Client: The target is a thioredoxin-like fold domain-containing protein from Spirochaetota.

Target sequence: MKIEIIGYKDALQSSLYKAVKKAIIKKRIIAGIEIIPESKKPANYYHSATPALYINGTLICSGMVPQAAVLEDAL

Starting minibinder: GLSLKEEMDRIIDRVVSKTEEEVRKELSEAAKKAIQKVKKELKAAKPVSMPTKEQLIDIFASHLDEIEDLSDEDRNLVVDAVKKALQ

Backbone model:
Amino acid sequence: MKIEIIGYKDALQSSLYKAVKKAIIKKRIIAGIEIIPESKKPANYYHSATPALYINGTLICSGMVPQAAVLEDAL
Amino acid sequence: GLSLKEEMDRIIDRVVSKTEEEVRKELSEAAKKAIQKVKKELKAAKPVSMPTKEQLIDIFASHLDEIEDLSDEDRNLVVDAVKKALQ
């Protein structure tokens, strides 16, 4: 499982990061989260806003912090 | 080779042992209890990837942050000890 947060260092990215960490704990898994600057995003990643959350290369959200249930279902 | 679960359990055991040594120097019972709680939670969790050292420090810190009655001083003591255990 590969968890990537792409964007700029701002308050919304920090909030998304915290929400993902809580979901990881709730799901009782151990996984690393990669924080990637927008300038270094992988090729073929297309999101309309930042921060963008990708799990295994699939875009889960962009420009927002999803509800906990959405994150838990995606993990 | 070992399974991912076996490898992670060995890492957790090693990190916790070294963290407890560093915390013992400060003689905080709350910090010791917090370390054991996080150990139990991490050993019950399923590893889905191998974290880097920096990610593992953050995982420990995230579990510590869920402990409501842990002081900031004790929390920071444990995090610093985990960093030393992983250097």

Consultant: All the structures and binding effects discussed here are predicted by computation, and none is measured.

Client: What does S49Q do in the binder's loop between helices 2 and 3?

Consultant: Predicted affinity is essentially unchanged, so the baseline keeps Ser49. The serine only grazes target Met1, Ile30, Ala31 and Gly32. The longer glutamine forms a hydrogen bond with the Gly32 backbone, but this may merely replace bonds to water.

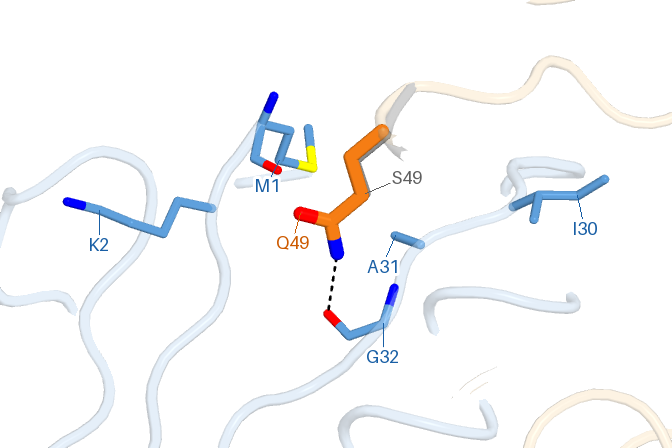
S49Q near target Met1, Lys2 and Ile30 to Gly32, with the old side chain gray, the new one orange and target residues blue. Throughout, dashed lines are the polar contacts of just the one model drawn; the text follows the consensus of the predictions, so the two can differ.

Client: What about A45I, in the same loop?

Consultant: It brings a large predicted loss. Binder Ala45 nestles against target Arg28, Ile29 and Ile30, whereas the isoleucine design has no reliable bound arrangement. The site probably lacks room for a branched side chain.

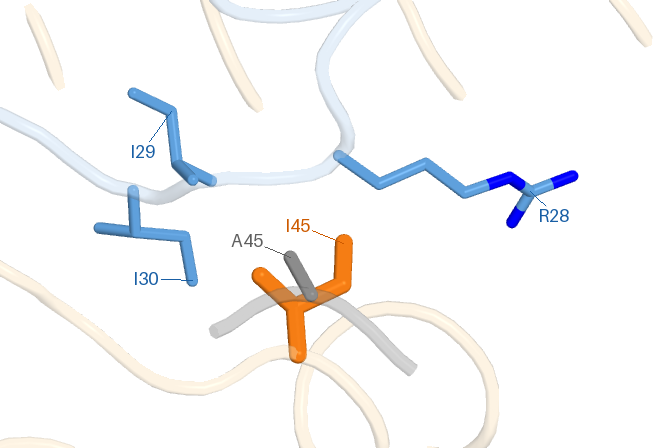
A45I beside target Arg28, Ile29 and Ile30.

Client: How does I59K fare in helix 3?

Consultant: That design is far less likely to bind, by the model. Binder Ile59 only brushes target Ile30 and Ala31, yet with lysine the binder cannot be confidently placed. A charge may be costly in these nonpolar surroundings, or may disturb the binder's own packing.

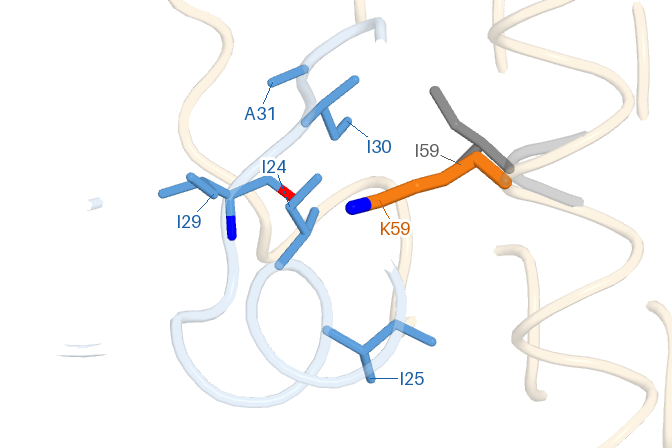
I59K overlaid on the baseline's pose, near target Ile24, Ile25 and Ile29 to Ala31.

Client: And D58N, next door?

Consultant: Predicted affinity rises, and this design becomes the baseline. Binder Asp58 forms a hydrogen bond with target Tyr17 and a salt bridge with target Lys21, while the similarly sized, neutral asparagine just skims Tyr17. The contacts don't explain the gain, though a neutral group may be easier to withdraw from water.

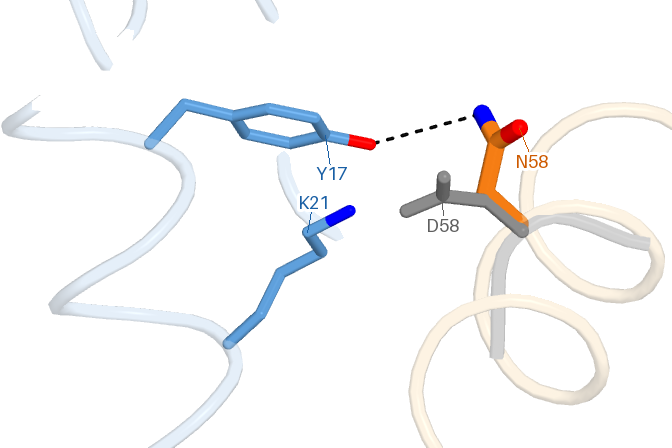
D58N beside target Tyr17 and Lys21.

Client: What happens with H63Y, further along helix 3?

Consultant: It underperforms the baseline in silico. Histidine and tyrosine both rest against target Ile25, so the larger ring finds no new partner. The reason for the loss is unclear.

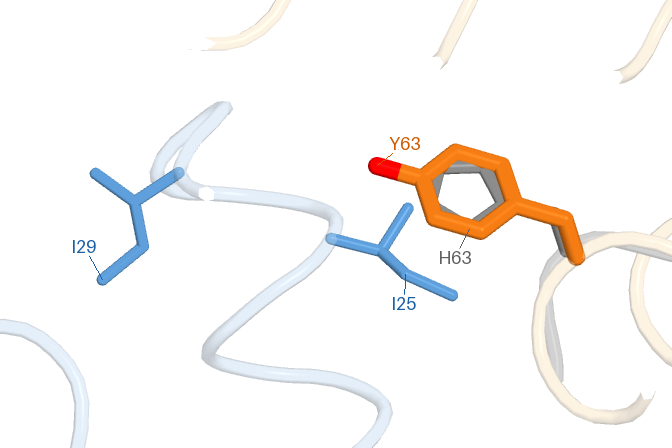
H63Y with target Ile25 and Ile29.

Client: What if position 58 changes again, with N58F?

Consultant: Predicted affinity falls, so Asn58 stays. Asparagine lightly touches target Tyr17, and phenylalanine makes only glancing contact with Tyr17 and Lys21. Since both are neutral, lacking a charge is not enough, and a small amide seems to suit this spot better than a bulky nonpolar ring.

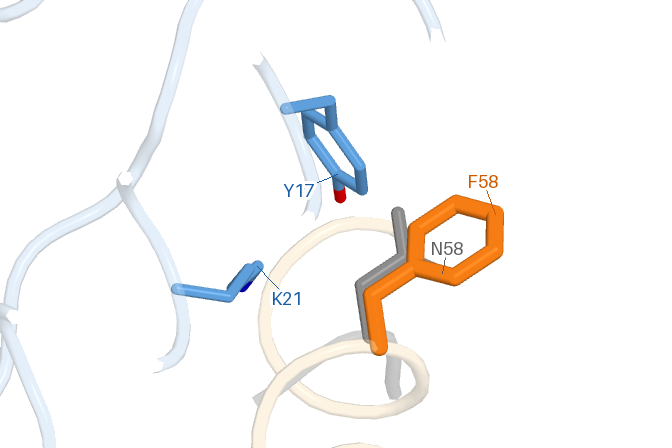
N58F near target Tyr17 and Lys21.

Client: Back in the loop before helix 3, what does P51A do?

Consultant: It underperforms by a wide margin in silico. Binder Pro51 leans on target Ile30, while alanine keeps no lasting contact with the target. Proline also restricts the backbone, so the mutation may both remove a nonpolar contact and loosen the loop.

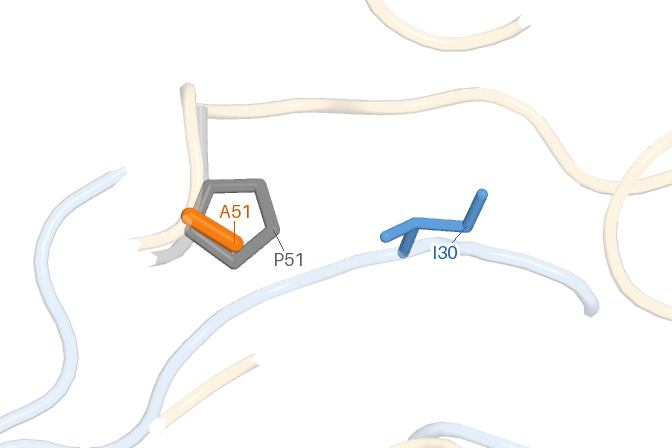
P51A beside target Ile30.

Client: How about S62V, in helix 3?

Consultant: The predicted loss is large. Binder Ser62 lies against Lys21 on the target's helix, and with valine no dependable complex emerges. Valine's branching may crowd the two helices, or the serine hydroxyl may matter.

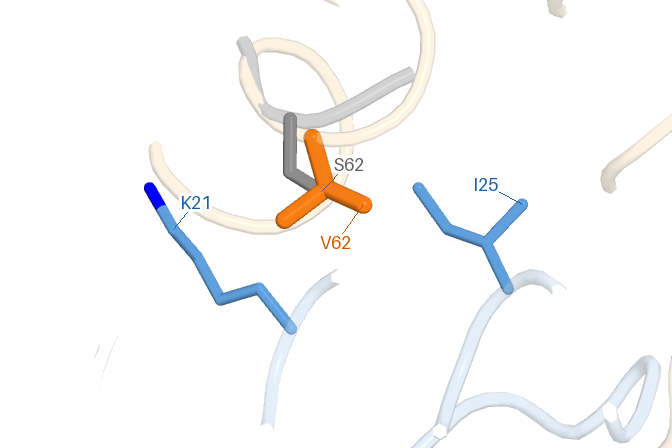
S62V overlaid on the baseline's pose, near target Lys21 and Ile25.

Client: One turn further on, E66K reverses a charge. What is the result?

Consultant: The design is less likely to bind, by the model. In the baseline, binder Glu66 sits against target Lys22, whereas the new lysine meets target Ile25. Binder Ser49 also picks up a hydrogen bond to the backbone of target Gly32, but that does not offset the change. With Lys21 and Lys22 on this target helix, another positive charge is plausibly unwelcome.

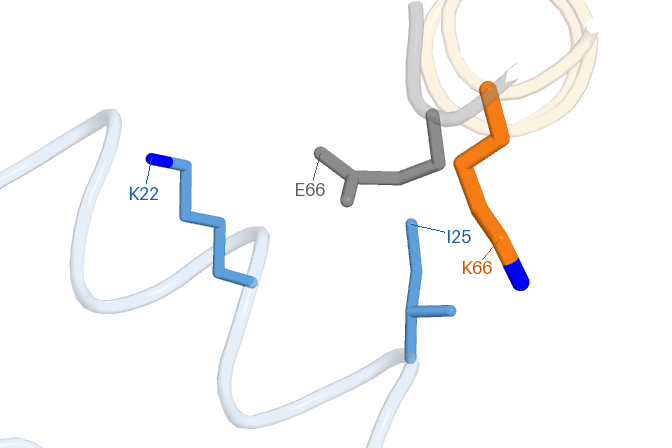
E66K with target Lys22 and Ile25.

Client: What does K46F do, in the loop after helix 2?

Consultant: Predicted affinity falls sharply. The backbone of binder Lys46 forms hydrogen bonds with the backbones of target Arg28 and Ile30, and with phenylalanine the binder's placement becomes uncertain. Phenylalanine has the same backbone groups, so the effect is probably indirect, with the rigid, bulky ring perhaps disturbing the loop shape that lines them up.

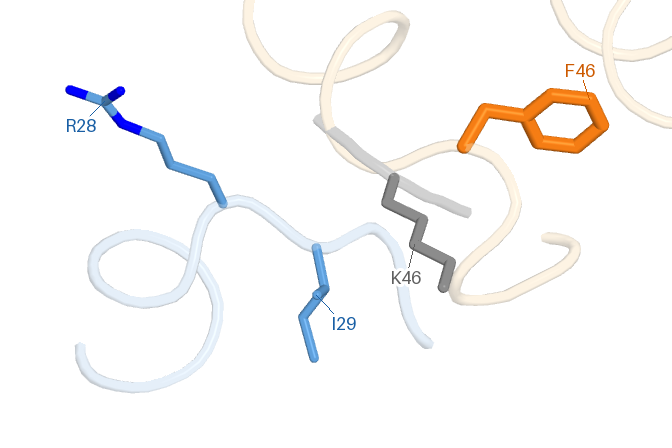
K46F overlaid on the baseline's pose, beside target Arg28 and Ile29.

Client: And L42A, in helix 2?

Consultant: By the model, binding becomes much less likely. Binder Leu42 presses against target Ile30, and the alanine design yields no trustworthy bound structure. Trimming the leucine to a methyl group probably leaves a gap beside Ile30, and may weaken the binder's own core as well.

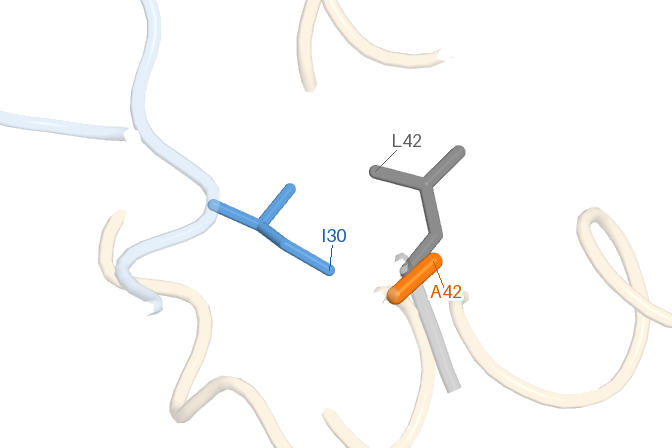
L42A next to target Ile30.

Client: How does Q55K, early in helix 3, compare with the baseline?

Consultant: It gives a predicted loss. Binder Gln55 lies against target Gly32 and forms a hydrogen bond with the backbone of target Ile33. Lysine keeps the Gly32 contact but trades that bond for packing and a salt bridge with target Glu34. Elsewhere, binder Pro47 now touches target Ile30, and binder Val48 loses its backbone hydrogen bond to target Met1. The new charge pair seems to be worth less than the two bonds given up.

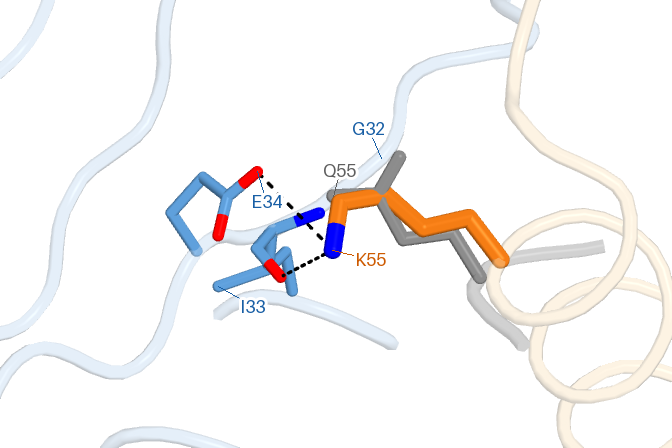
Q55K beside target Gly32, Ile33 and Glu34.

Client: Returning to position 49, what about S49R?

Consultant: That design underperforms in silico. Serine grazes target Met1 and Ile30 to Gly32, and arginine makes equally faint contact with target Met1, Lys2 and Ile30. As with Q55K, binder Pro47 gains a contact with target Ile30 while the backbone bond between binder Val48 and target Met1 disappears. Since glutamine is tolerated here, arginine's charge or extra bulk may be shifting the loop.

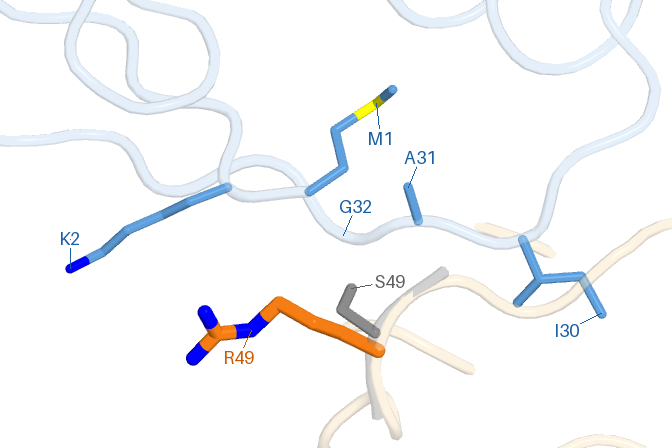
S49R near target Met1, Lys2 and Ile30 to Gly32.

Client: What happens with L27G, in an earlier loop of the binder?

Consultant: There is a large predicted gain, and the baseline now carries D58N/L27G. Neither leucine nor glycine at this position stays in touch with the target, so the contacts offer no explanation. Glycine can adopt backbone angles that are difficult for leucine, and it might let the binder's helices settle more favorably.

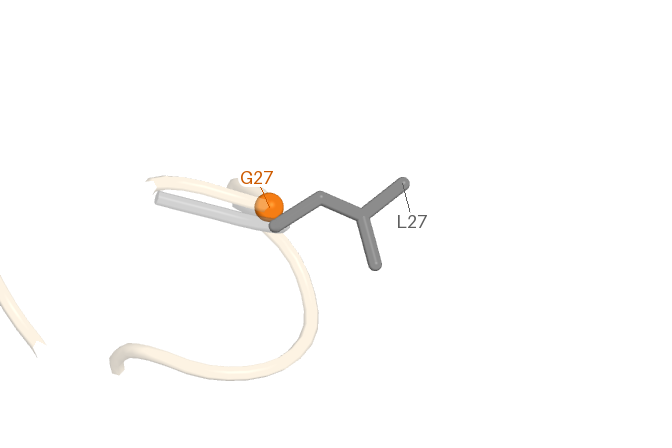
L27G in a binder loop, with no target residue close enough to be drawn.

Client: How does M8W fare in helix 1?

Consultant: Predicted affinity falls steeply. Methionine and tryptophan both reach target Ile30, but with tryptophan present, binder Leu42 loses its own contact with Ile30 and binder Val48 loses its backbone bond to target Met1. The large ring appears to displace neighbors that the slim, flexible methionine accommodates.

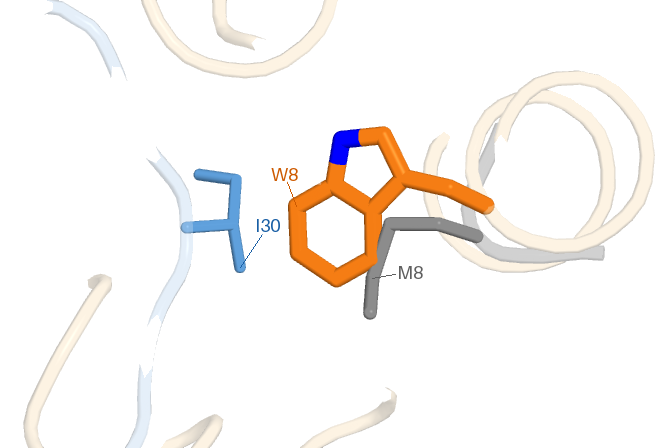
M8W beside target Ile30.

Client: And K46M, in the loop after helix 2?

Consultant: The design is about as likely to bind as the baseline, by the model, so Lys46 stays. Methionine preserves both backbone hydrogen bonds, to target Arg28 and Ile30. Taken with K46F, this suggests that the position can do without a positive charge but prefers a flexible, unbranched side chain to an aromatic ring.

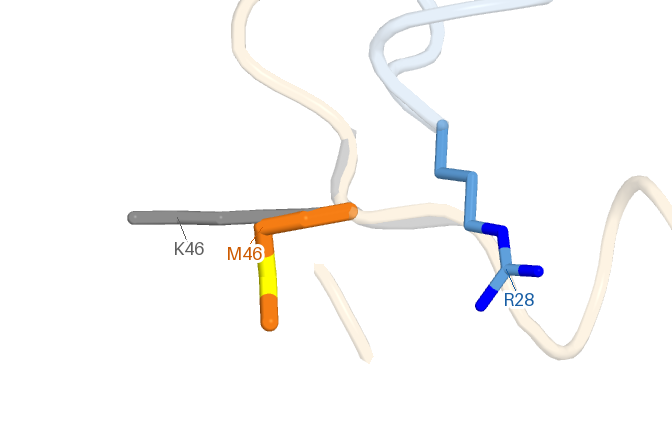
K46M next to target Arg28.

Client: Which design comes out best overall?

Consultant: The one carrying D58N/L27G, which far outperforms the starting minibinder in silico and has a confidently predicted interface. In that complex, binder Asn58 forms a hydrogen bond with target Tyr17.

Final minibinder: GLSLKEEMDRIIDRVVSKTEEEVRKEGSEAAKKAIQKVKKELKAAKPVSMPTKEQLINIFASHLDEIEDLSDEDRNLVVDAVKKALQ

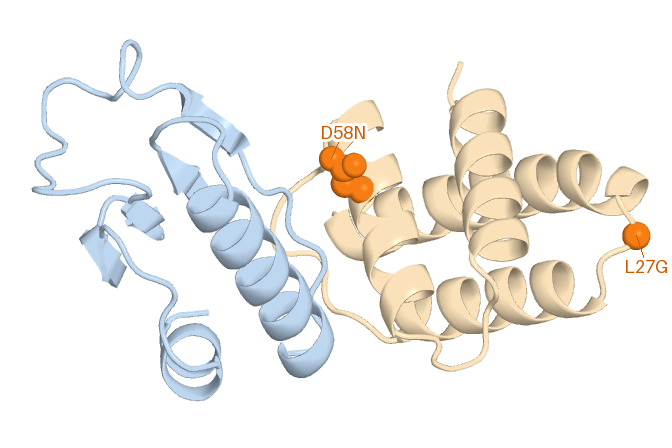
The whole final complex, with the target pale blue, the binder pale orange and the D58N/L27G changes as orange spheres.

Client: So what does this target want from a binder?

Consultant: The predictions favor a binder that fits closely around the target loop containing Ile30. Binder Lys46 and Val48 hold that loop through backbone hydrogen bonds, and Val48 also bonds to target Met1, a link missing from several poorer designs. Around target Ile30, the preferred binder side chains are nonpolar and suitably sized: a flexible Met8, a full-length Leu42 and a tiny Ala45. Pro51 and Ile59 are also worth keeping, though neither is a main contact in the final complex.

Along binder helix 3, the predictions favor Gln55 bonding to the backbone of target Ile33, a neutral amide at 58 facing target Tyr17, and a small Ser62 against target Lys21. Binder His63 rests on target Ile25 and Glu66 on target Lys22. Away from the interface, glycine is preferred to leucine at binder position 27.

They disfavor added bulk at binder positions 8, 45, 62 and 63, phenylalanine at 46 or 58, alanine at 42 or 51, and a positive charge at 49, 55, 59 or 66. An extra hydrogen bond or salt bridge does not by itself raise predicted affinity, and preserving the loop's fit and backbone bonds appears to matter more.